# Substitutions in an Antibody Against a CoA-Binding Protein

The target is a CoA-binding protein from the FCB group; the binder is an antibody Fv with a heavy chain (HC) and a light chain (LC), and each chain is numbered sequentially as shown.

Target sequence: MNLSKYQNESVIRRLLNESKTIAVYGASNKIWRTSHNICKFLLEVGYEMIPVNPKYDEVLGVKCYPTLSDIETQIDIVDVFRHPSEVIPIAEEAVQIGAKSIWFQESVINEAAAEIASSCGLDVIMDRCILKEYNFLIN

Starting antibody: VH: EVQLQESGPGLVKPGGSLSLSCAASGFTFSKNDMSWVRQTPERGLEWVAYIGDGGGPTYAPSTVKGRFTVSRDNAKNTLYLQMNSLTSEDTAVYYCAAIGEGSRLRLDYWGQGTLVTVSS VL: DIQMTQSPASLSASVGDRVTITCRASENVKKHLAWYQQKPGKSPKLLVYNADSLQEGVPSRFSGSGSGTDFSLTISSLQPEDFATYYCQHNYRLPLTFGSGTKLEIK

In silico complex, binder last:
């Protein structure tokens, strides 16, 4: 599999500059989890961070939704913190809610999920940390 | 204020093709996702296409099975629907519709509608 | 696909009457449901979104209720201008689907 087609710098730069709303699939209230620290980062730099996890009612003071379909607003980026074996249904749901892009975090590699999203015209980023890319490309 | 105006009516034979356009004004077109919805007395309202504000993603229901292709030109504030392989089941009034800015899949503004007739 | 079942298909009522139109989704759509009004020869107009929120400019005699699978639209005191066909529609996920409509006729 050629990961570089999901790691295009111009696409990453455009997504980070133009997006307002980021849904964090797999957000956590456990402060040692990477997803928690990414949620905190996204709020700090000014995105509308929307946590998605059926386990929680809120994360970092923001209403948490059980599923992507439960979110009431438009979603620009679906940021995925789930095991690679679990992400195909997440990609399918991202397509079904009209999300603009899906971003699989570091080590979340599933080409079938990426193809599902990209075949419907979503931008796809895979095996990249959104925080690291922001700090490298934006500031 | 908000205006959506579909191209004029079309008459086409079965198997033919037709392209619809929708001119938008009174709002920032490039910030709104768009849809096409069609209507007949027998089947009522049927959603037939969705396109994101940047030109992607796009989505259409199985009933139009890749025969319909939605596109947009944000520089011209225009939405398009390319309809191919038309049958009499595609005869309907076609509406251009805008999803409210920041809203998810909610059809806040509708055009006037344009009649497409597929008949031999 | 989520099926939207709307009833009744048609309804006659007098000015001043309270009328209720119902809509059932084949799956739980939470509160992602809209109601549209369509007058003859016109395009649909959004009345209610998120099941129970009134669109700006819609008279307060209109109200929506429900969540999950069962929803209703109520007109508390019917006016002559309320003669129209009413449609429900879910916006929970693609594909979007509509109810078959309720034609409201004023006696």
């Amino acid at each position: 599999m050629n990961l570089s087609k999901y790691q295009n710098e111009s696409v990453i730069r455009r997504l980070l500059n133009e997006s307002k709303t980021i849904a964090v699939y797999g957000a956590s209230n456990k402060i040692w989890r990477t997803s928690h620290n990414i949620c905190k980062f996204l709020l700090e730099v000014g995105y509308e961070m929307i946590p998605v996890n059926p386990k929680y009612d809120e994360v970092l003071g923001v209403k948490c939704y059980p599923t992507l379909s439960d979110i009431e607003t438009q979603i620009d980026i679906v940021d995925v913190f789930r095991h690679p074996s679990e992400v195909i249904p997440i990609a399918e749901e991202a397509v079904q809610i009209g999300a603009k892009s899906i971003w699989f975090q570091e080590s979340v590699i599933n080409e079938a999920a990426a193809e599902i999203a990209s075949s419907c015209g979503l931008d796809v980023i895979m095996d990249r940390c959104i925080l690291k890319e922001y700090n490298f490309l934006i500031n | 204020e908000v205006q959506l105006q579909e191209s004029g009516p079309g008459l086409v034979k079965p198997g033919g093709s037709l392209s619809l356009s929708c001119a938008a004004s009174g709002f920032t077109f490039s910030k709104n996702d768009m849809s096409w919805v069609r209507q007949t007395p027998e089947r009522g309202l049927e959603w037939v296409a969705y396109i994101g504000d940047g030109g992607g993603p796009t989505y259409a229901p199985s009933t139009v099975k890749g025969r319909f292709t939605v596109s947009r030109d944000n520089a011209k504030n225009t939405l398009y629907l390319q309809m191919n392989s038309l049958t009499s089941e595609d005869t309907a009034v076609y509406y251009c519709a805008a999803i409210g800015e920041g809203s998810r899949l909610r059809l806040d503004y509708w055009g006037q509608g344009t009649l497409v007739t597929v008949s031999s | 696909d989520i099926q939207m079942t709307q009833s009744p298909a048609s309804l006659s009522a007098s000015v001043g009457d309270r009328v209720t139109i119902t809509c059932r989704a084949s799956e739980n759509v939470k509160k992602h449901l809209a109601w549209y009004q369509q007058k003859p020869g016109k395009s649909p107009k959004l009345l209610v979104y998120n099941a129970d929120s009134l669109q700006e400019g819609v008279p307060s005699r209109f109200s929506g209720s429900g969540s999950g699978t069962d929803f209703s639209l109520t007109i508390s005191s019917l006016q002559p201008e309320d003669f129209a066909t009413y449609y429900c529609q879910h916006n929970y996920r693609l594909p979007l689907t509509f109810g078959s409509g309720t034609k409201l006729e004023i006696k």

Every structure and every change in binding described here is computed by a model; none has been measured.

## Round 1: HC Gly56Ser

Q: HC Gly56 sits in CDR-H2 and makes only slight contact with target Lys100 and Gly121. The starting antibody is the baseline. What happens when this glycine gains a small polar side chain?

A: The variant is expected to reduce affinity severely, so the baseline stays. The model finds no placement of Ser56 that can be trusted, which leaves no new contacts to read. A likely reason is size: even a small side chain may be too much where glycine has none.

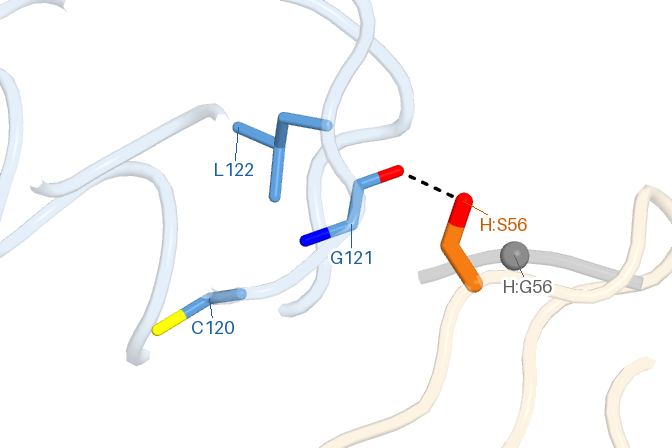
HC Gly56Ser beside target Cys120, Gly121 and Leu122, with the old side chain in gray, the new one in orange and the target in blue. Only one of the repeated predictions is pictured each time, with dashes for its possible hydrogen bonds; a bond that most other predictions lack is treated as absent in the text.

## Round 2: LC Lys30Arg

Q: LC Lys30, in CDR-L1, forms a salt bridge with target Asp70. Does it matter if arginine carries the positive charge instead?

A: Hardly: predicted affinity is about level with the baseline, which is kept. Arg30 holds the salt bridge with target Asp70 and also lies against that residue. Since both side chains are positively charged, either one probably satisfies the acidic partner.

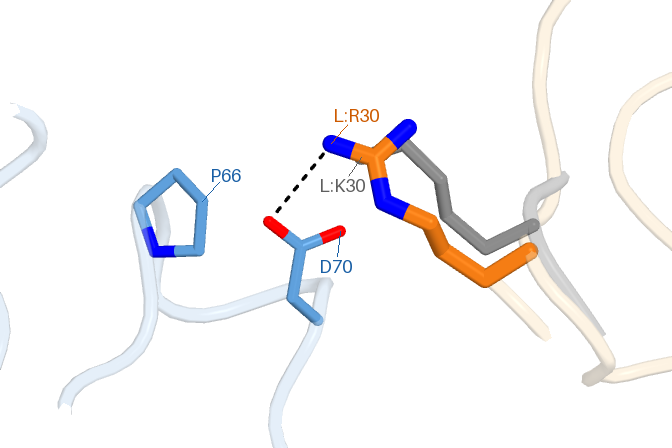
LC Lys30Arg with target Pro66 and Asp70.

## Round 3: HC Thr58Phe

Q: HC Thr58, in CDR-H2, joins target Cys120 through a hydrogen bond between the two backbones. Can the side chain become a large aromatic ring?

A: This variant ranks far lower in the predictions, and the baseline does not change. The model offers no reliable position for Phe58, so the fate of the backbone bond is unknown. The ring's bulk is a plausible culprit, because phenylalanine is much larger than threonine.

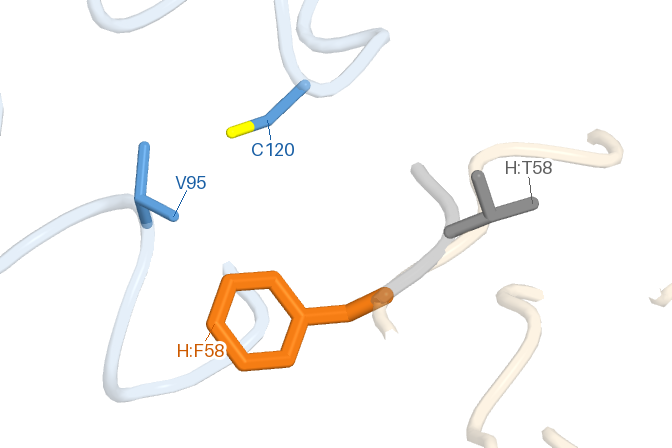
HC Thr58Phe, laid onto the earlier design's pose, with target Val95 and Cys120.

## Round 4: HC Ser103Ala

Q: HC Ser103 lies in CDR-H3 and only grazes target Gln74. What does removing its hydroxyl group do?

A: The substitution is expected to enhance affinity, and the variant becomes the new baseline. Ala103 still only grazes target Gln74, while HC Tyr59 now also rests against target Cys120. These contacts do little to explain the gain. One possibility is that the serine hydroxyl, which shows no bond to the target, costs something to bury.

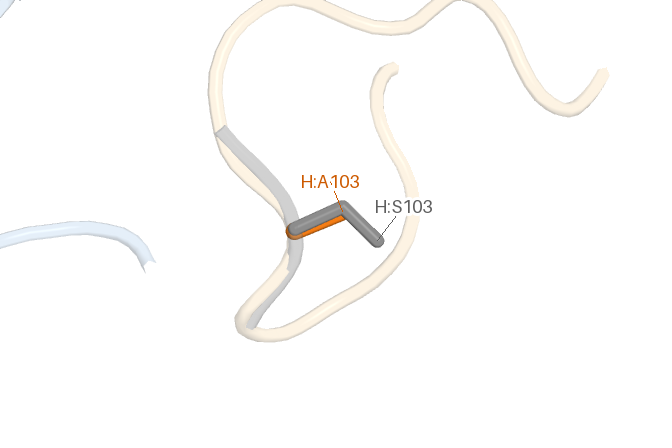
HC Ser103Ala, with no target residue close enough to be drawn.

## Round 5: HC Tyr50Glu

Q: HC Tyr50, in CDR-H2, lies against target Gly98, and its side chain hydrogen-bonds to that glycine's backbone. Could a negatively charged glutamate take its place?

A: Predicted affinity falls, so the round 4 design remains the baseline. Glu50 makes no lasting contact with the target. The loss of tyrosine's broad aromatic surface, along with its hydrogen bond, probably accounts for the drop.

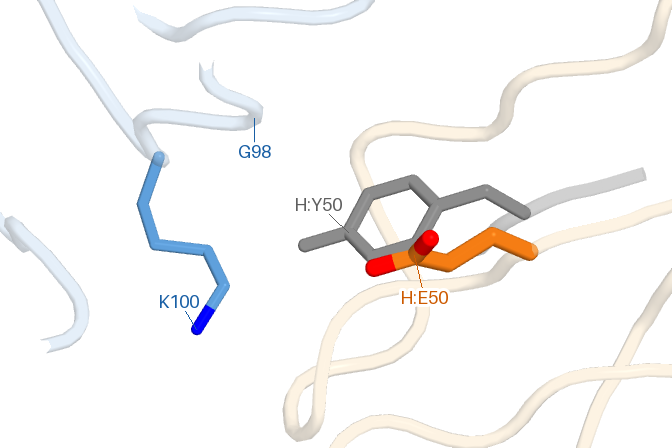
HC Tyr50Glu with target Gly98 and Lys100.

## Round 6: HC Gly102Tyr + LC Leu94Glu

Q: Two substitutions arrive together. HC Gly102, in CDR-H3, shares a backbone-to-backbone hydrogen bond with target Gln74. LC Leu94, in CDR-L3, has the same type of bond with target Gln96 and also packs against it. How does the pair fare?

A: The pair ranks far lower by prediction, and the baseline is retained. Neither new residue can be placed with confidence. Tyrosine's bulk at a glycine position may be harmful, as may a charge in place of greasy leucine, but this round cannot divide the blame.

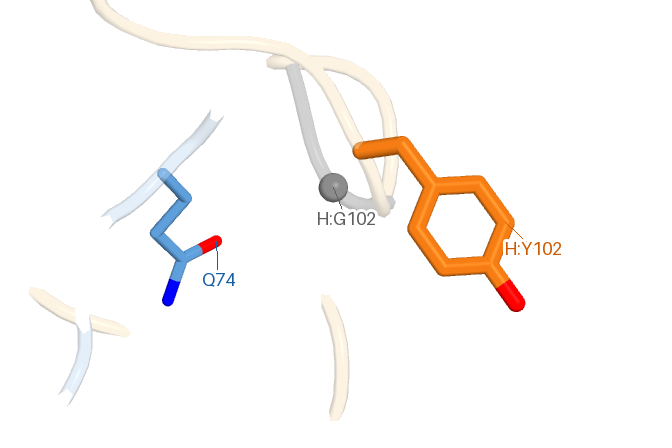
HC Gly102Tyr, laid onto the earlier design's pose, with target Gln74.

## Round 7: LC Tyr92Arg

Q: LC Tyr92, in CDR-L3, packs against target Ser69 in the current baseline. Target Asp70 is close by. Would a positively charged arginine do better?

A: No; the model expects reduced affinity, and the baseline holds. Yet Arg92 looks well connected: it stays against target Ser69, its side chain hydrogen-bonds to that residue's backbone, and it forms a salt bridge with target Asp70. The contacts therefore don't explain the loss. Perhaps the position favors an aromatic ring over a charged chain.

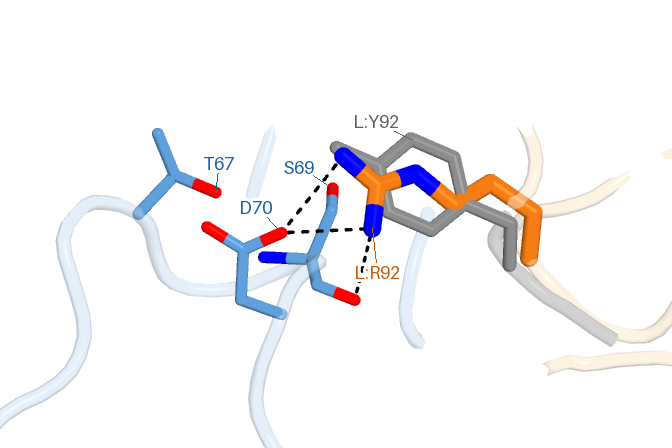
LC Tyr92Arg with target Thr67, Ser69 and Asp70.

## Round 8: HC Gly56Arg + LC Leu94Gly

Q: HC Gly56 still brushes target Lys100 and Gly121, and LC Leu94 still bonds through its backbone to target Gln96 while packing on it. What if the first becomes long and positive, and the second loses its side chain?

A: Predicted affinity drops steeply, leaving the baseline in place. The model cannot settle either residue. Arginine adds bulk and places a positive charge near target Lys100, while glycine gives up leucine's packing surface. Either could do harm, and the two effects are not separated here.

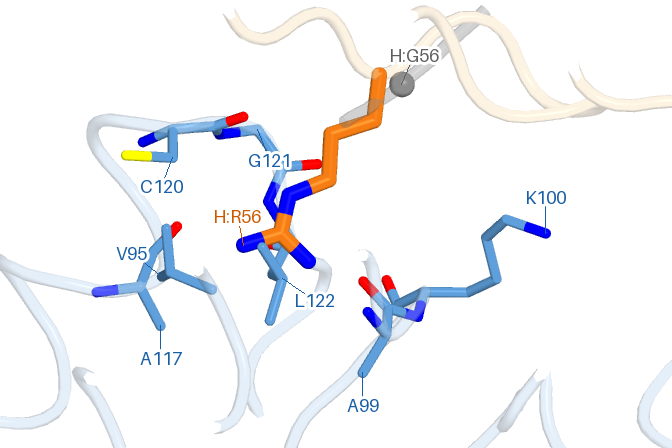
HC Gly56Arg, laid onto the earlier design's pose, with nearby target residues including Lys100, Cys120, Gly121 and Leu122.

## Round 9: HC Tyr59Arg

Q: HC Tyr59, in CDR-H2, packs against target Val95 and Cys120, and its side chain hydrogen-bonds to the backbone of Val95. Can arginine cover the same ground?

A: Only in part. The variant ranks lower in the model, and the baseline stands. Arg59 still packs on target Val95 and Cys120, but the hydrogen bond is gone. Nearby, HC Asp53 loses its salt bridge with target Lys100. The added positive charge may disturb that pairing.

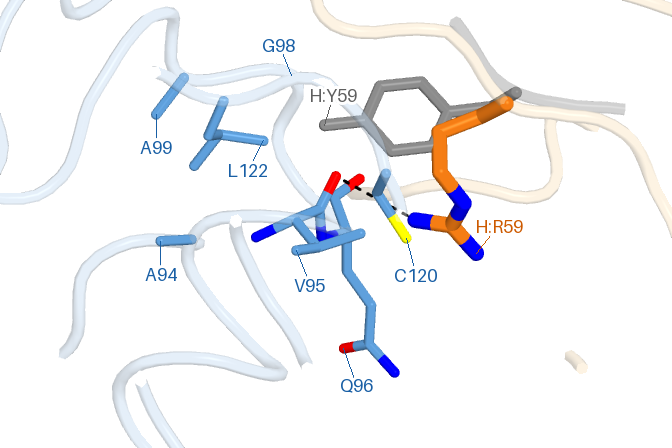
HC Tyr59Arg with nearby target residues including Val95, Gly98 and Cys120.

## Round 10: HC Gly52Asp

Q: HC Gly52, in CDR-H2, makes marginal contact with target Lys100. Does an aspartate, opposite in charge to that lysine, improve matters?

A: The prediction is a large loss of affinity, and the baseline carries on. No dependable position emerges for Asp52, so a salt bridge cannot be claimed. Lack of room for any side chain is a reasonable guess, and attraction between charges would not cure that.

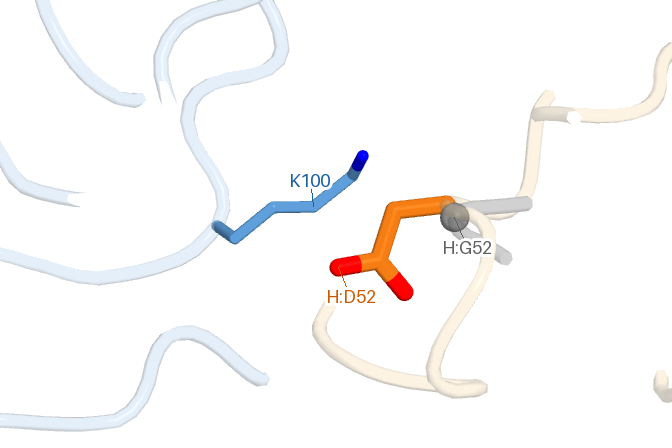
HC Gly52Asp, laid onto the earlier design's pose, with target Lys100.

## Round 11: LC Tyr92Asp

Q: LC Tyr92 packs on target Ser69, as before. What does a short, negatively charged side chain do in its place?

A: It is expected to reduce affinity, so the baseline is unchanged. Asp92 has only faint contact with target Ser69 and Ile97. LC Lys30 gains a hydrogen bond to Ser69, but LC His32 loses both its hydrogen bond to the backbone of target Asp70 and its packing on target Glu72. Losing the aromatic ring is a likely cause, and it would fit the arginine result too.

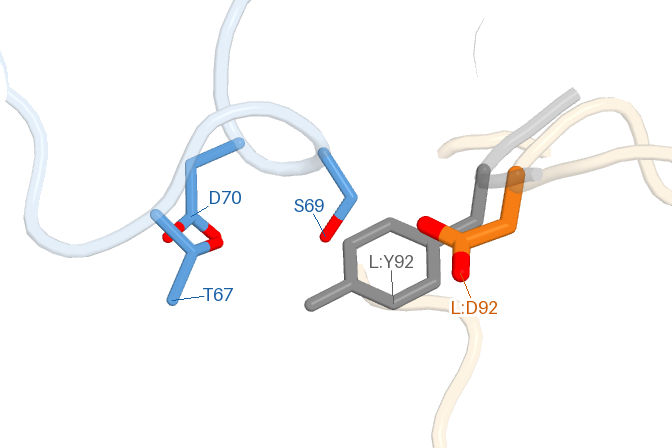
LC Tyr92Asp with target Thr67, Ser69 and Asp70.

## Round 12: LC Leu94Trp

Q: LC Leu94 packs on target Gln96 and bonds to it backbone to backbone. What follows when the side chain becomes a large aromatic one?

A: The model ranks this variant higher, making it the new baseline. Trp94 keeps the backbone bond, packs on target Gln96 and Gly98, and adds a side-chain hydrogen bond to the backbone of Val95. HC Arg104 also gains packing on target Glu72. Some contacts disappear: the HC Thr58 backbone bond to Cys120, HC Leu105's packing on Ile97 and LC His32's bond to Asp70. Tryptophan's wider surface probably outweighs them.

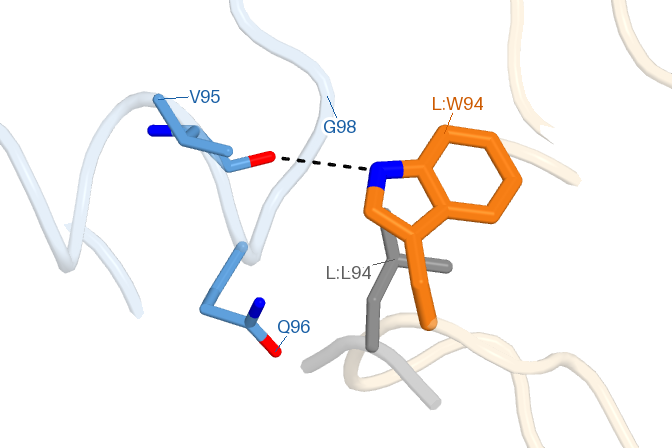
LC Leu94Trp with target Val95, Gln96 and Gly98.

## Round 13: LC Lys30Arg + LC Tyr92Phe

Q: LC Lys30 holds its salt bridge with target Asp70, and LC Tyr92 packs on target Ser69. Here the first becomes arginine, and the second keeps its ring but loses its hydroxyl. What is the joint effect?

A: Together they are expected to enhance affinity, and the double variant is the new baseline. Arg30 preserves the salt bridge and Phe92 the packing, so the listed contacts do not reveal the source of the gain. Lys30Arg alone was roughly neutral in round 2, which hints at Phe92, perhaps because a hydroxyl without a partner is gone. That earlier test used a different baseline, however, so the credit stays uncertain.

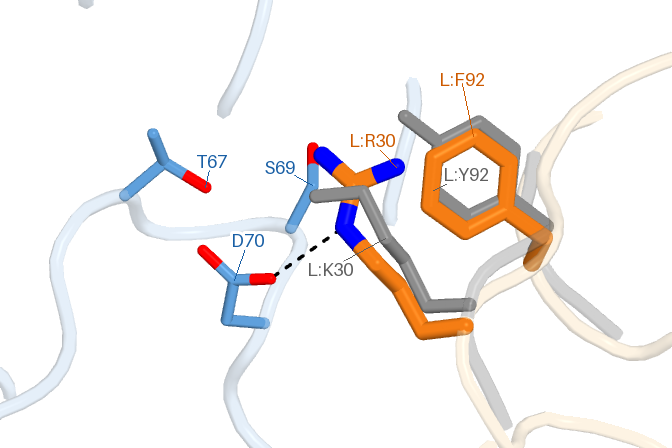
LC Lys30Arg and LC Tyr92Phe with target Thr67, Ser69 and Asp70.

## Round 14: HC Gly56Ser + LC Ser53Asn

Q: HC Gly56 now brushes only target Lys100. LC Ser53, in CDR-L2, has no lasting contact with the target. What happens when serine and asparagine replace them?

A: Predicted affinity is far lower, and the round 13 design remains the baseline. Ser56 does gain a side-chain hydrogen bond to the backbone of target Gly121, while Asn53 still touches nothing steadily. Elsewhere, HC Asp33 loses its hydrogen bond to target Gln74, and HC Pro57 its packing on Lys100. HC Lys31 also moves away from the like-charged target Lys20. Added size at position 56 may disturb its neighbors, though two substitutions are in play.

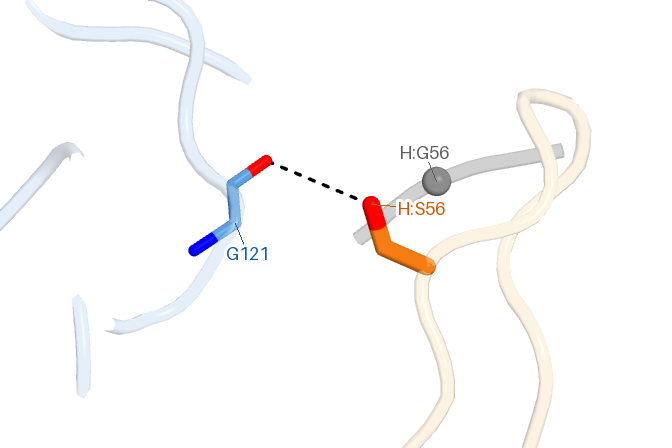
HC Gly56Ser with target Gly121.

## Round 15: HC Gly56Ser

Q: The same glycine, with the same slight contact with target Lys100, changes to serine while LC Ser53 stays as it is. How does the single substitution rank?

A: Far lower again in the predictions, and the baseline is kept. Ser56 bonds to the backbone of target Gly121 and packs on it, and HC Leu105 regains packing on target Ile97. The HC Asp33 bond to Gln74 and the HC Pro57 packing on Lys100 are still lost. Serine is thus enough to produce a large predicted loss without Asn53, probably because its extra size upsets a close fit.

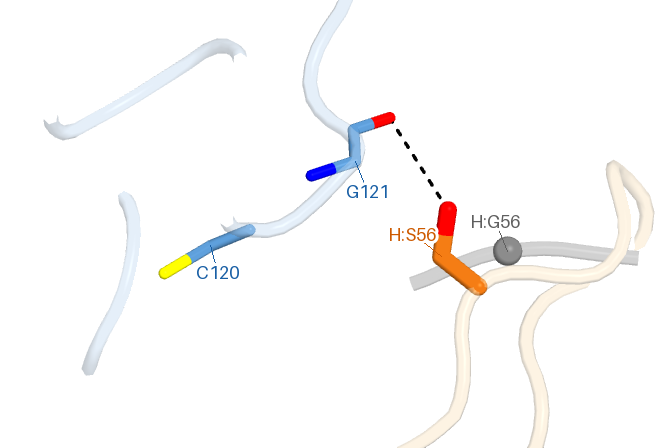
HC Gly56Ser with target Cys120 and Gly121, the old binder laid onto the new pose.

## The Best Design

The round 13 design is the overall best, with a predicted affinity far above that of the starting antibody. It carries HC Ser103Ala, LC Leu94Trp, LC Lys30Arg and LC Tyr92Phe.

Best antibody: VH: EVQLQESGPGLVKPGGSLSLSCAASGFTFSKNDMSWVRQTPERGLEWVAYIGDGGGPTYAPSTVKGRFTVSRDNAKNTLYLQMNSLTSEDTAVYYCAAIGEGARLRLDYWGQGTLVTVSS VL: DIQMTQSPASLSASVGDRVTITCRASENVRKHLAWYQQKPGKSPKLLVYNADSLQEGVPSRFSGSGSGTDFSLTISSLQPEDFATYYCQHNFRWPLTFGSGTKLEIK

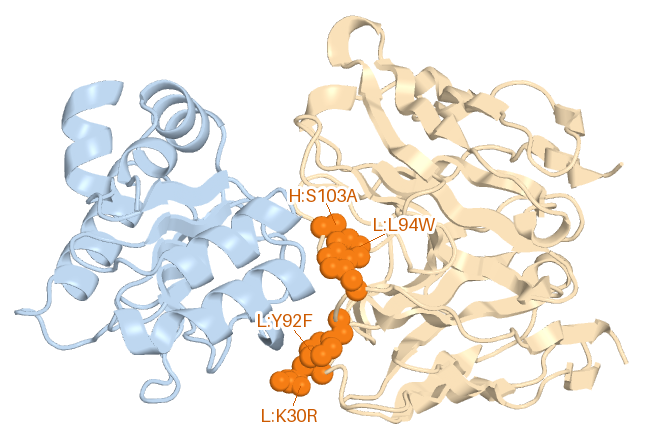
The whole complex, target in pale blue and binder in pale orange, with the side chains that differ from the start as orange spheres.

## What This Target Wants from a Binder

The predictions favor a closely fitted heavy chain beside target Lys100 and Gly121. HC Gly52 and Gly56 are best left as glycine: aspartate at 52 and serine at 56 each bring a large predicted loss, even when serine gains contacts. HC Thr58 does not appear to tolerate phenylalanine. HC Gly102 is probably best left small too, though tyrosine was tried there only alongside another substitution.

Aromatic side chains suit several places. HC Tyr50 and Tyr59 serve better than the charged replacements tried. LC position 92 favors an uncharged ring over arginine or aspartate, with phenylalanine promising but not tested alone. LC position 94 favors tryptophan, which reaches target Val95, Gln96 and Gly98; glutamate and glycine there appear only in losing pairs.

Charge helps where it meets its opposite. LC position 30 needs a positive side chain for target Asp70, and lysine and arginine seem nearly equal. In the best design, HC Asp33 and Asp53 pair with target Lys100, and HC Glu101 with target Lys20; none of these three was substituted, so their importance is inferred from contacts alone. At HC position 103, plain alanine is favored over serine.

The broader caution is that a new hydrogen bond or salt bridge does not guarantee a better predicted binder. LC Tyr92Arg and HC Gly56Ser both gain such contacts and still rank lower, so fit deserves as much attention as contacts.